Substitutions in a nanobody against a WD40 repeat protein

The target was a WD40 repeat domain-containing protein from Nonomuraea, possibly a single domain of it: MRVAKVPGQNSFMVASVALAADGRTVLAGYERGSVLVWDLSRGEQLATLPGHSSWIGGVALSDDGRVAVTISRGSGYVWNLADRRSPVRVGAIPRAGVDGEGLDLSADGRTAMIGGQLWNLSNPARPTLVNPVAKEVDGVSLSSDGQVALTTDGAGSATLWRIADPARPVKVAEVAGVGELDLDYLTMYDVKESPGSQATTRCRQ

The starting nanobody, numbered sequentially along its chain, was: EVQLVESGGGLVQAGESLRLSCAASGSIANALLVGWYRQPPGKQREGVAAIIVNIITQYAESVKGRFAISKANAKNTVYLQMNSLRPEDTAVYYCKVQIGNRNYWGQGTQVTVSS

Predicted complex (target, then binder):
């Protein structure tokens, strides 16, 4: 079976990829600012998301593939992909920088972490910065429900945050000697808040 | 945290072949992107070859027909077979793996092709 080819873009290569939870919608961001929308099950390019002119440092999709965020140096956009063949740019996040800071989006598409910043996308036409959660991050992960975040500093250390109230993020733990963490599993845990001390994580029974 | 270690670089003559390996410390079976990038002397890093969502393969135009990327999930290893090497292929070669929204880079391996 021949699978679809992603076109070469003037000798520049794919830089970032996102896959929706249904395994069908793929975003591919490229070094020169192209972003392509693919239907993986059909092997078909559906559309191009215009407007970025430099390296695509991050792309993200909601679980249903209907909300997308694209980040390049100096620009960030929010997209409505309800019709994947006719994407609509619905919002902008000015001065979003993703190089080494990361991008993640909640399953419903309403919460984003961009670097150490927490953004509300409930009105995607007017993204609002809610809280600068952390500085000097080089990676972020967000639980599917948007209530727990992990920020990393590039030295193998990570900070776990409870952000169920996005106006008041709470540092829960620091993790030294970082292994892989499943934030959705941690969302199921009973996480305790302790001022000035290390929080504990327990499995739910 | 996945660590990536490249190997297989070295000094070769034009027209010869090399195979680069990139060993991952964790599973890469579900990686959204695995790829090879290179930085020639005095130039910016450029993409060489990539596998996207285990299905779509992309090559830089300058290496098509000469290089082949592959991934062995059972060994958590990405390969780059480089045939008919030219002096302009001289570069530090870096492996990249994207798992979910996280990007991992290797430290690089030097490939030098003499005329």
């Amino acid at each position: 079976m021949r699978v679809a080819k992603v076109p070469g873009q003037n000798s520049f290569m794919v830089a970032s990829v996102a896959l929706a939870a249904d395994g069908r919608t793929v975003l591919a961001g490229y070094e020169r600012g192209s972003v392509l929308v693919w239907d993986l099950s059909r092997g078909e390019q559906l559309a191009t998301l215009p407007g970025h002119s430099s390296w695509i440092g991050g792309v993200a999709l909601s679980d249903d593939g209907r909300v997308a965020v694209t980040i390049s140096r100096g620009s960030g956009y929010v997209w409505n992909l309800a019709d994947r063949r006719s994407p609509v740019r619905v919002g902008a996040i000015p001065r979003a920088g993703v190089d080494g800071e990361g991008l993640d989006l909640s399953a419903d598409g309403r919460t984003a972490m961009i670097g150490g910043q927490l953004w509300n996308l409930s009105n995607p036409a007017r993204p609002t910065l809610v809280n600068p959660v952390a500085k000097e991050v080089d990676g972020v992960s967000l639980s599917s429900d948007g209530q727990v975040a992990l920020t990393t500093d590039g030295a193998g250390s990570a900070t776990l945050w409870r952000i169920a109230d996005p106006a008041r993020p709470v540092k829960v733990a620091e993790v030294a000697g970082v292994g892989e963490l499943d934030l959705d599993y941690l969302t199921m845990y009973d996480v305790k808040e302790s001022p000035g001390s290390q929080a504990t994580t327990r499995c739910r029974q | 945290e996945v660590q990536l270690v490249e190997s297989g670089g070295g000094l070769v003559q034009a027209g010869e072949s090399l195979r680069l390996s990139c060993a991952a410390s964790g599973s890469i079976a579900n990686a959204l992107l695995v790829g090879w990038y290179r930085q020639p002397p005095g130039k910016q890093r450029e993409g060489v070859a990539a596998i996207i969502v285990n299905i779509i393969t992309q090559y830089a135009e300058s290496v098509k027909g000469r290089f082949a990327i592959s991934k062995a999930n059972a060994k958590n290893t990405v390969y780059l077979q480089m045939n008919s090497l030219r002096p302009e292929d001289t570069a530090v070669y870096y492996c990249k793996v994207q798992i979910g929204n996280r990007n991992y880079w290797g430290q690089g391996t030097q490939v030098t092709v003499s005329s």

All structures and binding effects described here came from computation, not measurement.

The first step changed Ile55 to Val and Thr57 to Leu in the binder's CDR2. The predicted bond with the target was stronger than in the starting design. Val55 kept the isoleucine's contact with target Leu40. Thr57 had made no stable contact, whereas Leu57 lay against target Met1 and Val3 and formed main-chain hydrogen bonds with Arg2 and Ala4. Binder Gln58 also traded a hydrogen bond to the target's Val14 backbone for one to Tyr30. The new hold on the target's N-terminal segment plausibly helped, although neither substitution was tried alone. This variant became the current lead.

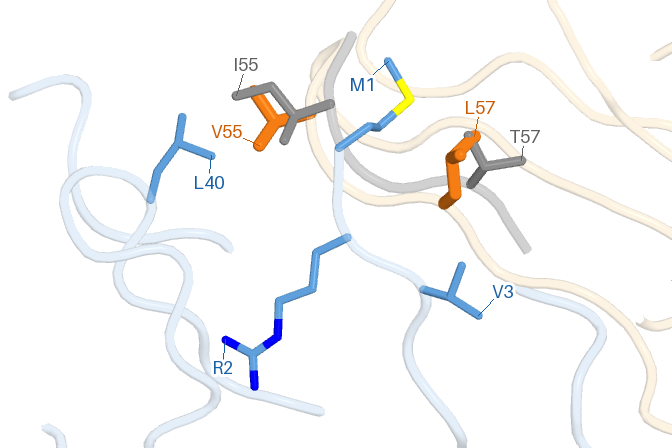
Thr57 to Leu and Ile55 to Val near target Met1, Arg2, Val3 and Leu40, with old side chains gray, new ones orange and target residues blue. Each close-up shows one of several predicted models, with close polar atoms joined by dashes; the text goes by what most predictions agree on, which may be fewer bonds.

The next step combined Leu32 to Arg in CDR1 with Tyr59 to Trp in CDR2. Predicted binding was worse than that of the current lead. Arg32 still touched target Val17 and hydrogen-bonded to its backbone, but gave up the leucine's contact with Leu19, while binder Leu33 lost Val17. Unlike the tyrosine, Trp59 engaged the target, from Lys5 to Gly8. The lost hydrophobic packing may have outweighed these additions, and the pair was dropped.

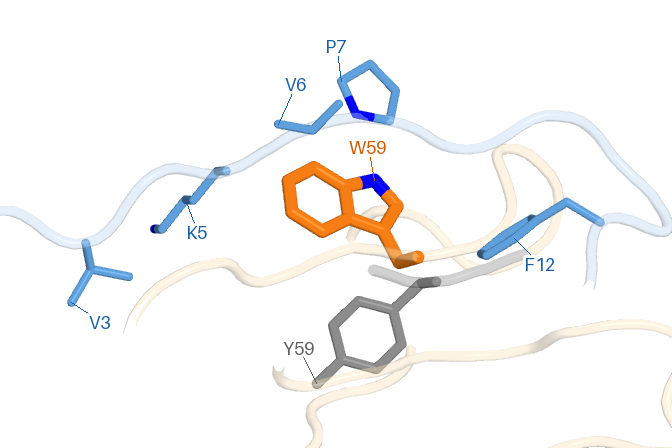
Tyr59 to Trp beside target Lys5, Val6 and Pro7.

Leu33 to Gln in CDR1 was then paired with Ile52 to Tyr in CDR2. According to the model, this likely diminished binding greatly, and no reliable complex emerged. Both original side chains had rested on target Val14 and Val17. A polar amide and a bulky aromatic ring may be poor partners for these valines, though either could have caused the loss.

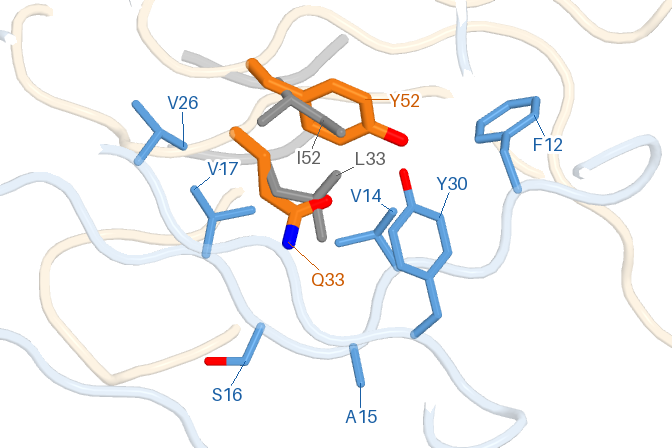
Leu33 to Gln and Ile52 to Tyr around target Val14 and Val17.

With Leu33 to Trp and Val53 to Pro, the binder was predicted to grip the target far worse, and again it could not be placed with confidence. Leu33 had covered target Val14 and Val17, and Val53 had touched target Val26 and Leu40. Tryptophan may have been too large, or proline, which restricts the backbone, may have distorted CDR2.

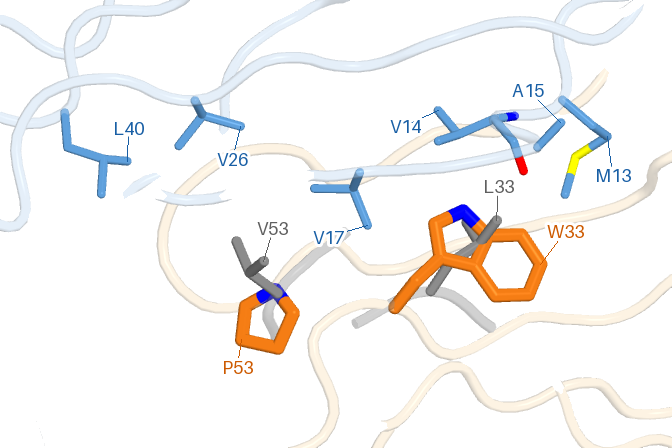
Leu33 to Trp and Val53 to Pro near target Val14, Val17, Val26 and Leu40.

The variant carrying Val53 to Ala and Gln58 to Glu, both in CDR2, was predicted to bind more strongly. The smaller Ala53 kept target Leu40 but no longer reached Val26. Glu58, like the glutamine, lay against target Tyr30 and hydrogen-bonded to it. A carboxylate is a good acceptor for a tyrosine hydroxyl, but the contacts alone did not explain the gain. Both substitutions entered the current lead.

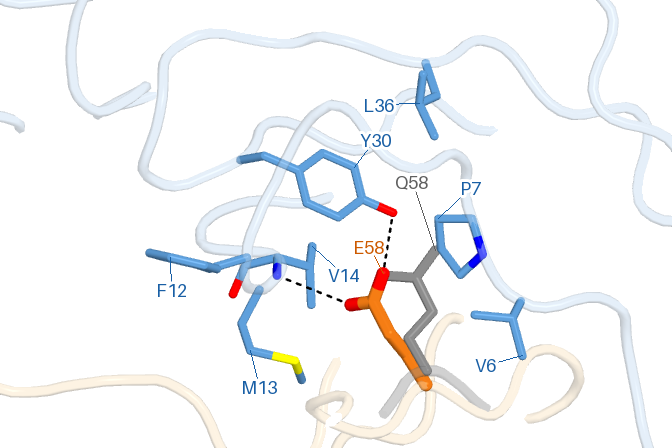
Gln58 to Glu among target Val6, Met13 and Tyr30.

The following step changed only Ala50 to Leu in CDR2. Against the target, this form performed far worse than the current lead in the prediction. The alanine had just grazed target Val14, while the leucine pressed on Met13 and Val14, and the binder shifted. Despite some new contacts elsewhere, binder Leu33 lost target Val14, Ala53 lost Leu40, and Glu58 lost its hydrogen bond to Tyr30. Binder Lys64 also approached the like charge of target Lys5. There was apparently too little room for leucine.

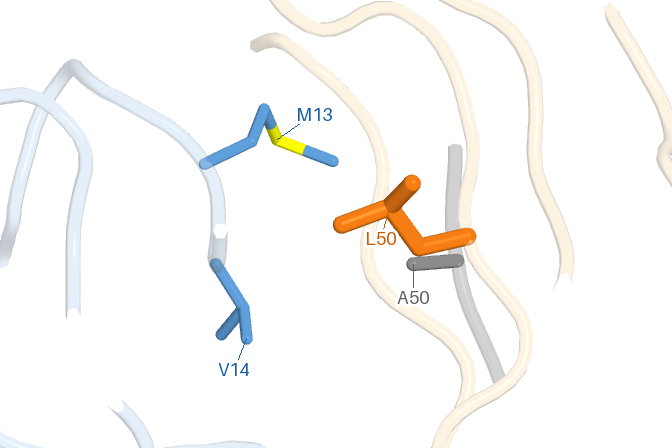
Ala50 to Leu beside target Met13 and Val14.

In the variant with Asn101 to Phe and Asn103 to Val, both in CDR3, the computed bond with the target was much weaker. Asn101 had hydrogen-bonded to the backbone of target Leu103 and Val140 and rested against Asp104. Phenylalanine, whose ring cannot make such bonds, lay on target Ser141 instead, and the binder moved. Binder position 103 only brushed target Ala15 before and after, so the loss of Asn101 was the likelier cause.

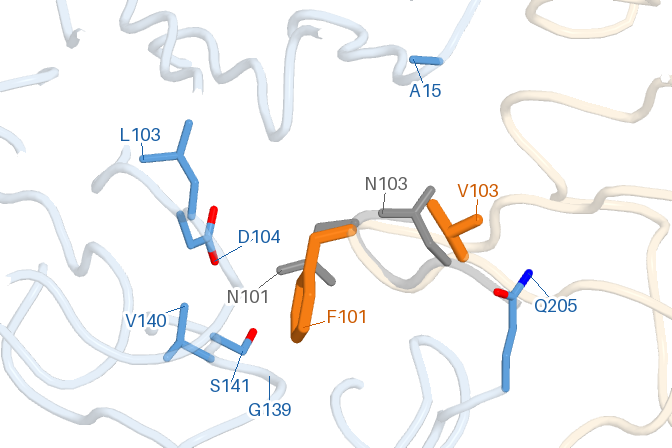
Asn101 to Phe and Asn103 to Val with target Ala15, Leu103, Asp104, Val140 and Ser141.

After Asn103 to Arg alone, predicted binding was on par with that of the current lead. The longer side chain turned a glancing contact with target Ala15 into hydrogen bonds to the backbone of Ala15 and Gly57. These perhaps only repaid the cost of immobilizing and desolvating an arginine. The substitution was not kept.

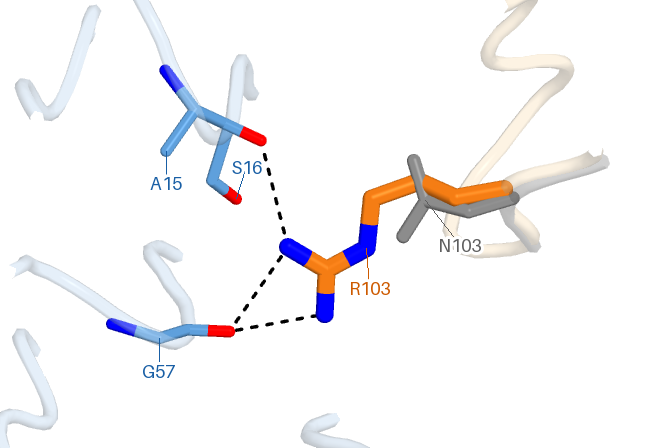
Asn103 to Arg near target Ala15, Ser16 and Gly57.

Another step in CDR3 changed Gln98 to Ile and Arg102 to Leu. The model indicated that this likely weakened binding sharply. Gln98 had hydrogen-bonded to the backbone of target Val17, and Arg102 to target Ser141. Their nonpolar replacements could do neither and made only marginal contact with target Val17 and Val140. The binder settled differently, with Leu33 losing target Val14 and Ile56 losing Leu40. This part of the target seemed to need polar partners.

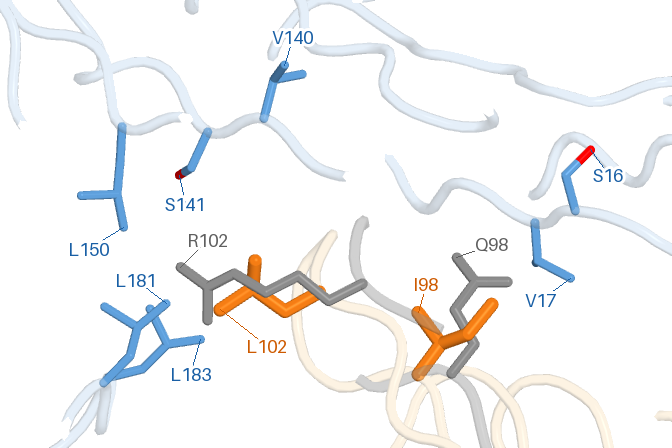
Gln98 to Ile and Arg102 to Leu near target Val17, Val140 and Ser141.

With Ile56 to Leu and Leu57 to Trp in CDR2, the modelled binder gripped the target less well. Ile56 had fitted against target Ala4, Trp38 and Leu40, and leucine retained Trp38 and Leu40 but lost Ala4. Trp57 gave up the contact with target Met1 and merely skimmed Val3 and Ala4 as the binder shifted. Both replacements were hydrophobic, which suggested that shape mattered too.

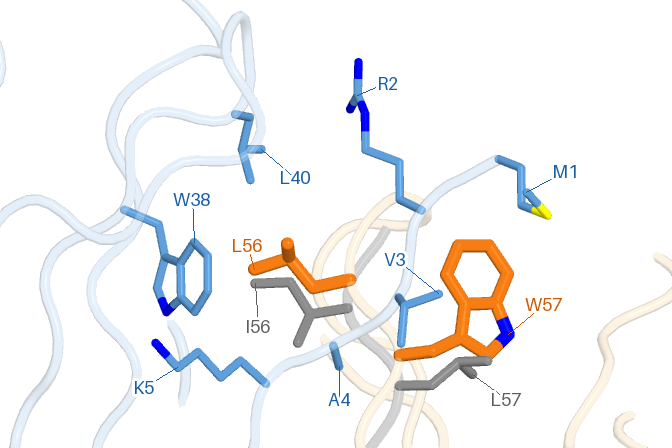
Ile56 to Leu and Leu57 to Trp with target Met1, Val3, Ala4, Trp38 and Leu40.

The variant with Leu57 to Ile and Asn101 to Asp was expected to bind much less strongly. Ile57 left target Met1 and scarcely reached Arg2, the binder moved, and its Ile56 lost target Ala4. Asp101 lost the asparagine's hydrogen bonds and put a negative charge beside target Asp104. Like phenylalanine, aspartate lacks a side-chain hydrogen-bond donor, and repulsion may have added to the cost. Its share could not be separated from that of Ile57.

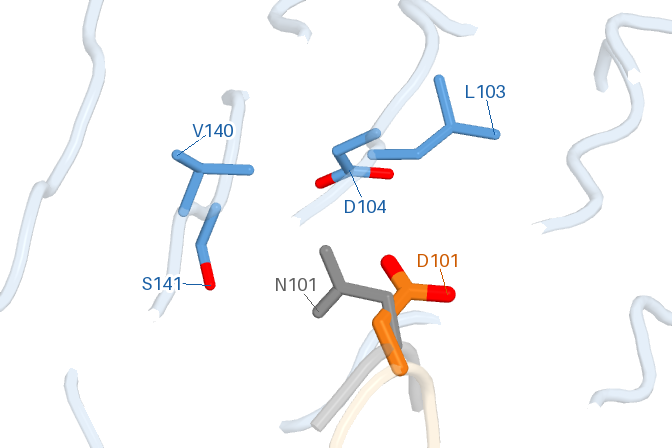
Asn101 to Asp beside target Leu103, Asp104 and Val140.

Ile56 to Asn was next combined with Glu58 to Arg. This form performed far worse than the current lead in the model, which found no dependable way to dock it. Asparagine put a polar group where isoleucine had met the hydrophobic target residues Ala4, Trp38 and Leu40. Arginine lengthened the side chain that had bonded to target Tyr30 and reversed its charge. Either could have disrupted the interface.

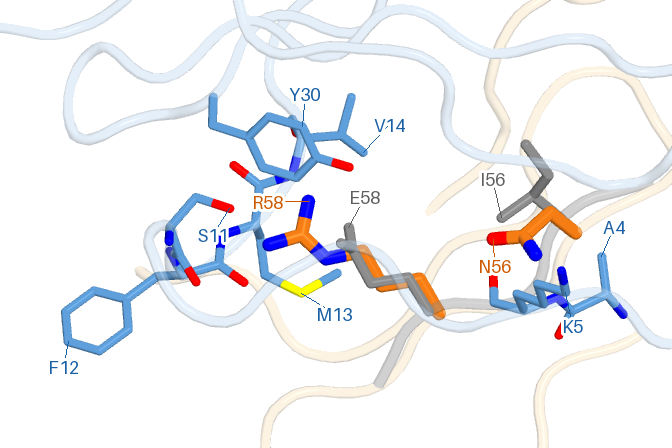
Ile56 to Asn and Glu58 to Arg, laid onto the earlier design's pose, near target Ala4, Met13 and Tyr30.

In the variant pairing Val55 to Ile with Glu58 to Arg, the predicted bond was again far weaker, with no trustworthy complex. Val55 had touched target Leu40, as isoleucine itself had in the starting design. Suspicion therefore fell on Arg58, common to this step and the previous one. Unlike glutamine or glutamate, its side chain cannot accept a hydrogen bond from target Tyr30.

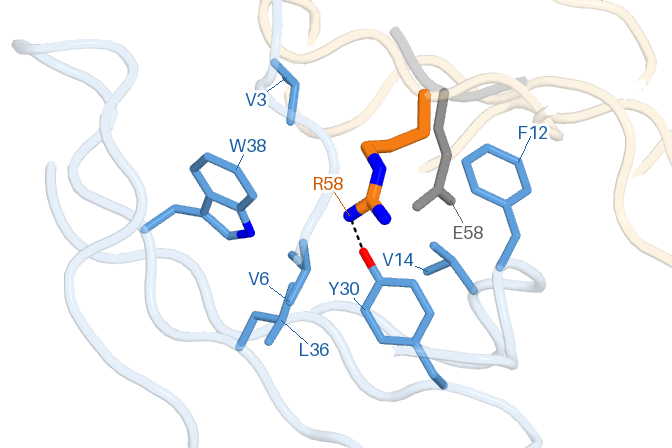
Glu58 to Arg among target Val6, Tyr30 and Trp38.

Predicted binding after Ile56 to Ala and Tyr59 to Arg was much worse than that of the current lead. Ala56 still reached target Trp38 but lost Ala4 and Leu40, and the binder changed position. Arg59 offered only a faint contact with target Met13, where the tyrosine had made no lasting one. The alanine probably left a hydrophobic space underfilled, although the arginine may have contributed.

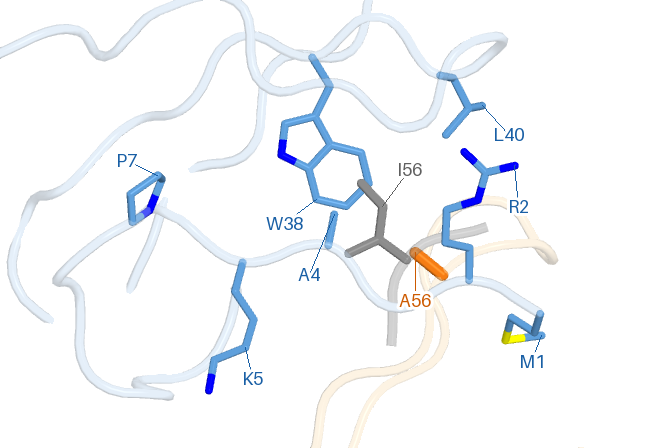
Ile56 to Ala near target Ala4, Trp38 and Leu40.

The next step changed Ala50 to Gly and Ile56 to Val. By the model's account, this likely reduced binding greatly. Gly50 grazed target Met13 rather than Val14. Val56, only one carbon smaller than isoleucine, lost target Ala4 and Trp38 and kept just a light touch on Arg2 and Leu40. Both substitutions thus removed nonpolar bulk from the interface.

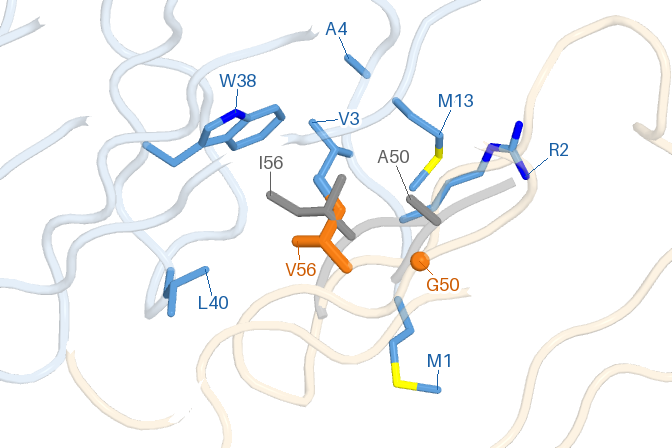
Ala50 to Gly and Ile56 to Val with target Ala4, Met13, Trp38 and Leu40.

With Ala50 to Gly alone, the binder was predicted to grip worse than the current lead. The slight contact with target Val14 disappeared, and binder Ile56 lost target Ala4. The decline was milder than in the previous step, implying that Val56 had added to that loss. Since leucine had also fared poorly at position 50, the alanine's methyl group seemed large enough to support CDR2 without crowding the target.

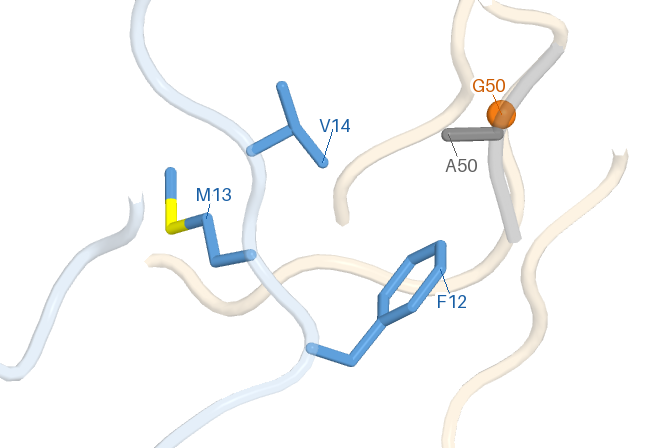
Ala50 to Gly near target Phe12, Met13 and Val14.

The variant with Gly100 to Arg in CDR3 was computed to bind more strongly. Glycine had made no consistent contact, whereas arginine formed a salt bridge with target Asp104. As the only substitution in this step, it could take the credit, most likely because it supplied a complementary charge while the existing contacts survived. Arg100 joined the current lead.

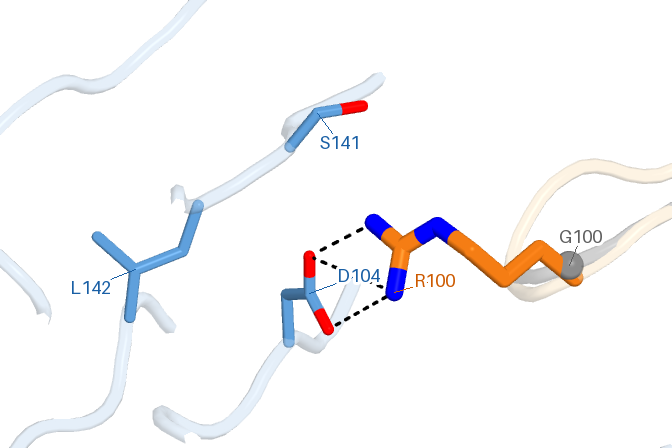
Gly100 to Arg near target Asp104, Ser141 and Leu142.

Leu57 to Lys was then combined with Arg102 to Lys. Against the target, this form was predicted to perform worse than the current lead. Lys57 lost the leucine's packing on target Met1 and Val3 and its main-chain hydrogen bond to Arg2. Lys102 lost the arginine's contact with target Gly139 and hydrogen bond to Ser141, and only brushed Thr152. As the binder shifted, its Glu58 left target Val6 and Met13. Positive charge alone apparently could not replace the guanidinium group, and lysine seemed ill suited to the nonpolar site at 57. Neither was kept.

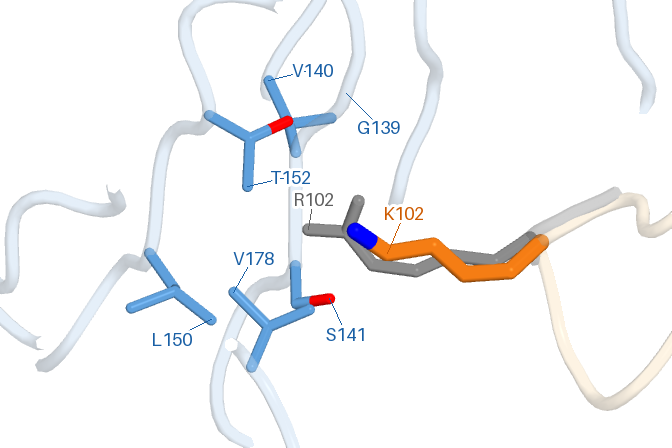
Arg102 to Lys near target Gly139, Ser141 and Thr152.

The best design carried Val53 to Ala, Ile55 to Val, Thr57 to Leu, Gln58 to Glu and Gly100 to Arg. It was predicted to bind far better than the starting nanobody, with a confidently modelled interface.

Its sequence was: EVQLVESGGGLVQAGESLRLSCAASGSIANALLVGWYRQPPGKQREGVAAIIANVILEYAESVKGRFAISKANAKNTVYLQMNSLRPEDTAVYYCKVQIRNRNYWGQGTQVTVSS

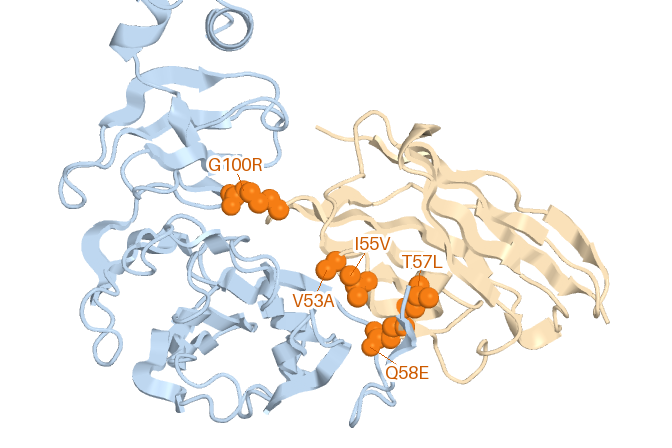
The whole final complex, with the target pale blue, the binder pale orange and side chains that differ from the start as orange spheres.

Overall, the predictions favored closely fitted aliphatic side chains in CDR1 and CDR2, although many substitutions were judged only in pairs. Binder Leu32, Leu33 and Ile52 together covered target Val14, Val17 and Leu19, and Ala53 and Val55 met target Leu40. Ile56 fitted against target Ala4, Trp38 and Leu40, and Leu57 lay on target Met1 and Val3 with its backbone bonded to Arg2. Position 50 did best with alanine, and position 58 with an acceptor for target Tyr30, glutamate in the best design.

Elsewhere the predictions favored polar side chains. Binder Tyr37, Lys96 and Gln98 hydrogen-bonded to the target backbone at Val14, Ala15 and Val17, respectively. Binder Asn101 bonded to the backbone of target Leu103 and Val140, Arg102 to target Ser141, and Arg100 paired with target Asp104. The changes to avoid, on this computed evidence, were a larger or smaller residue at 50, reshaping or adding polarity at 33, 52, 56 or 57, arginine at 58, negative charge beside target Asp104, and hydrophobic replacements for the hydrogen-bonding residues of CDR3.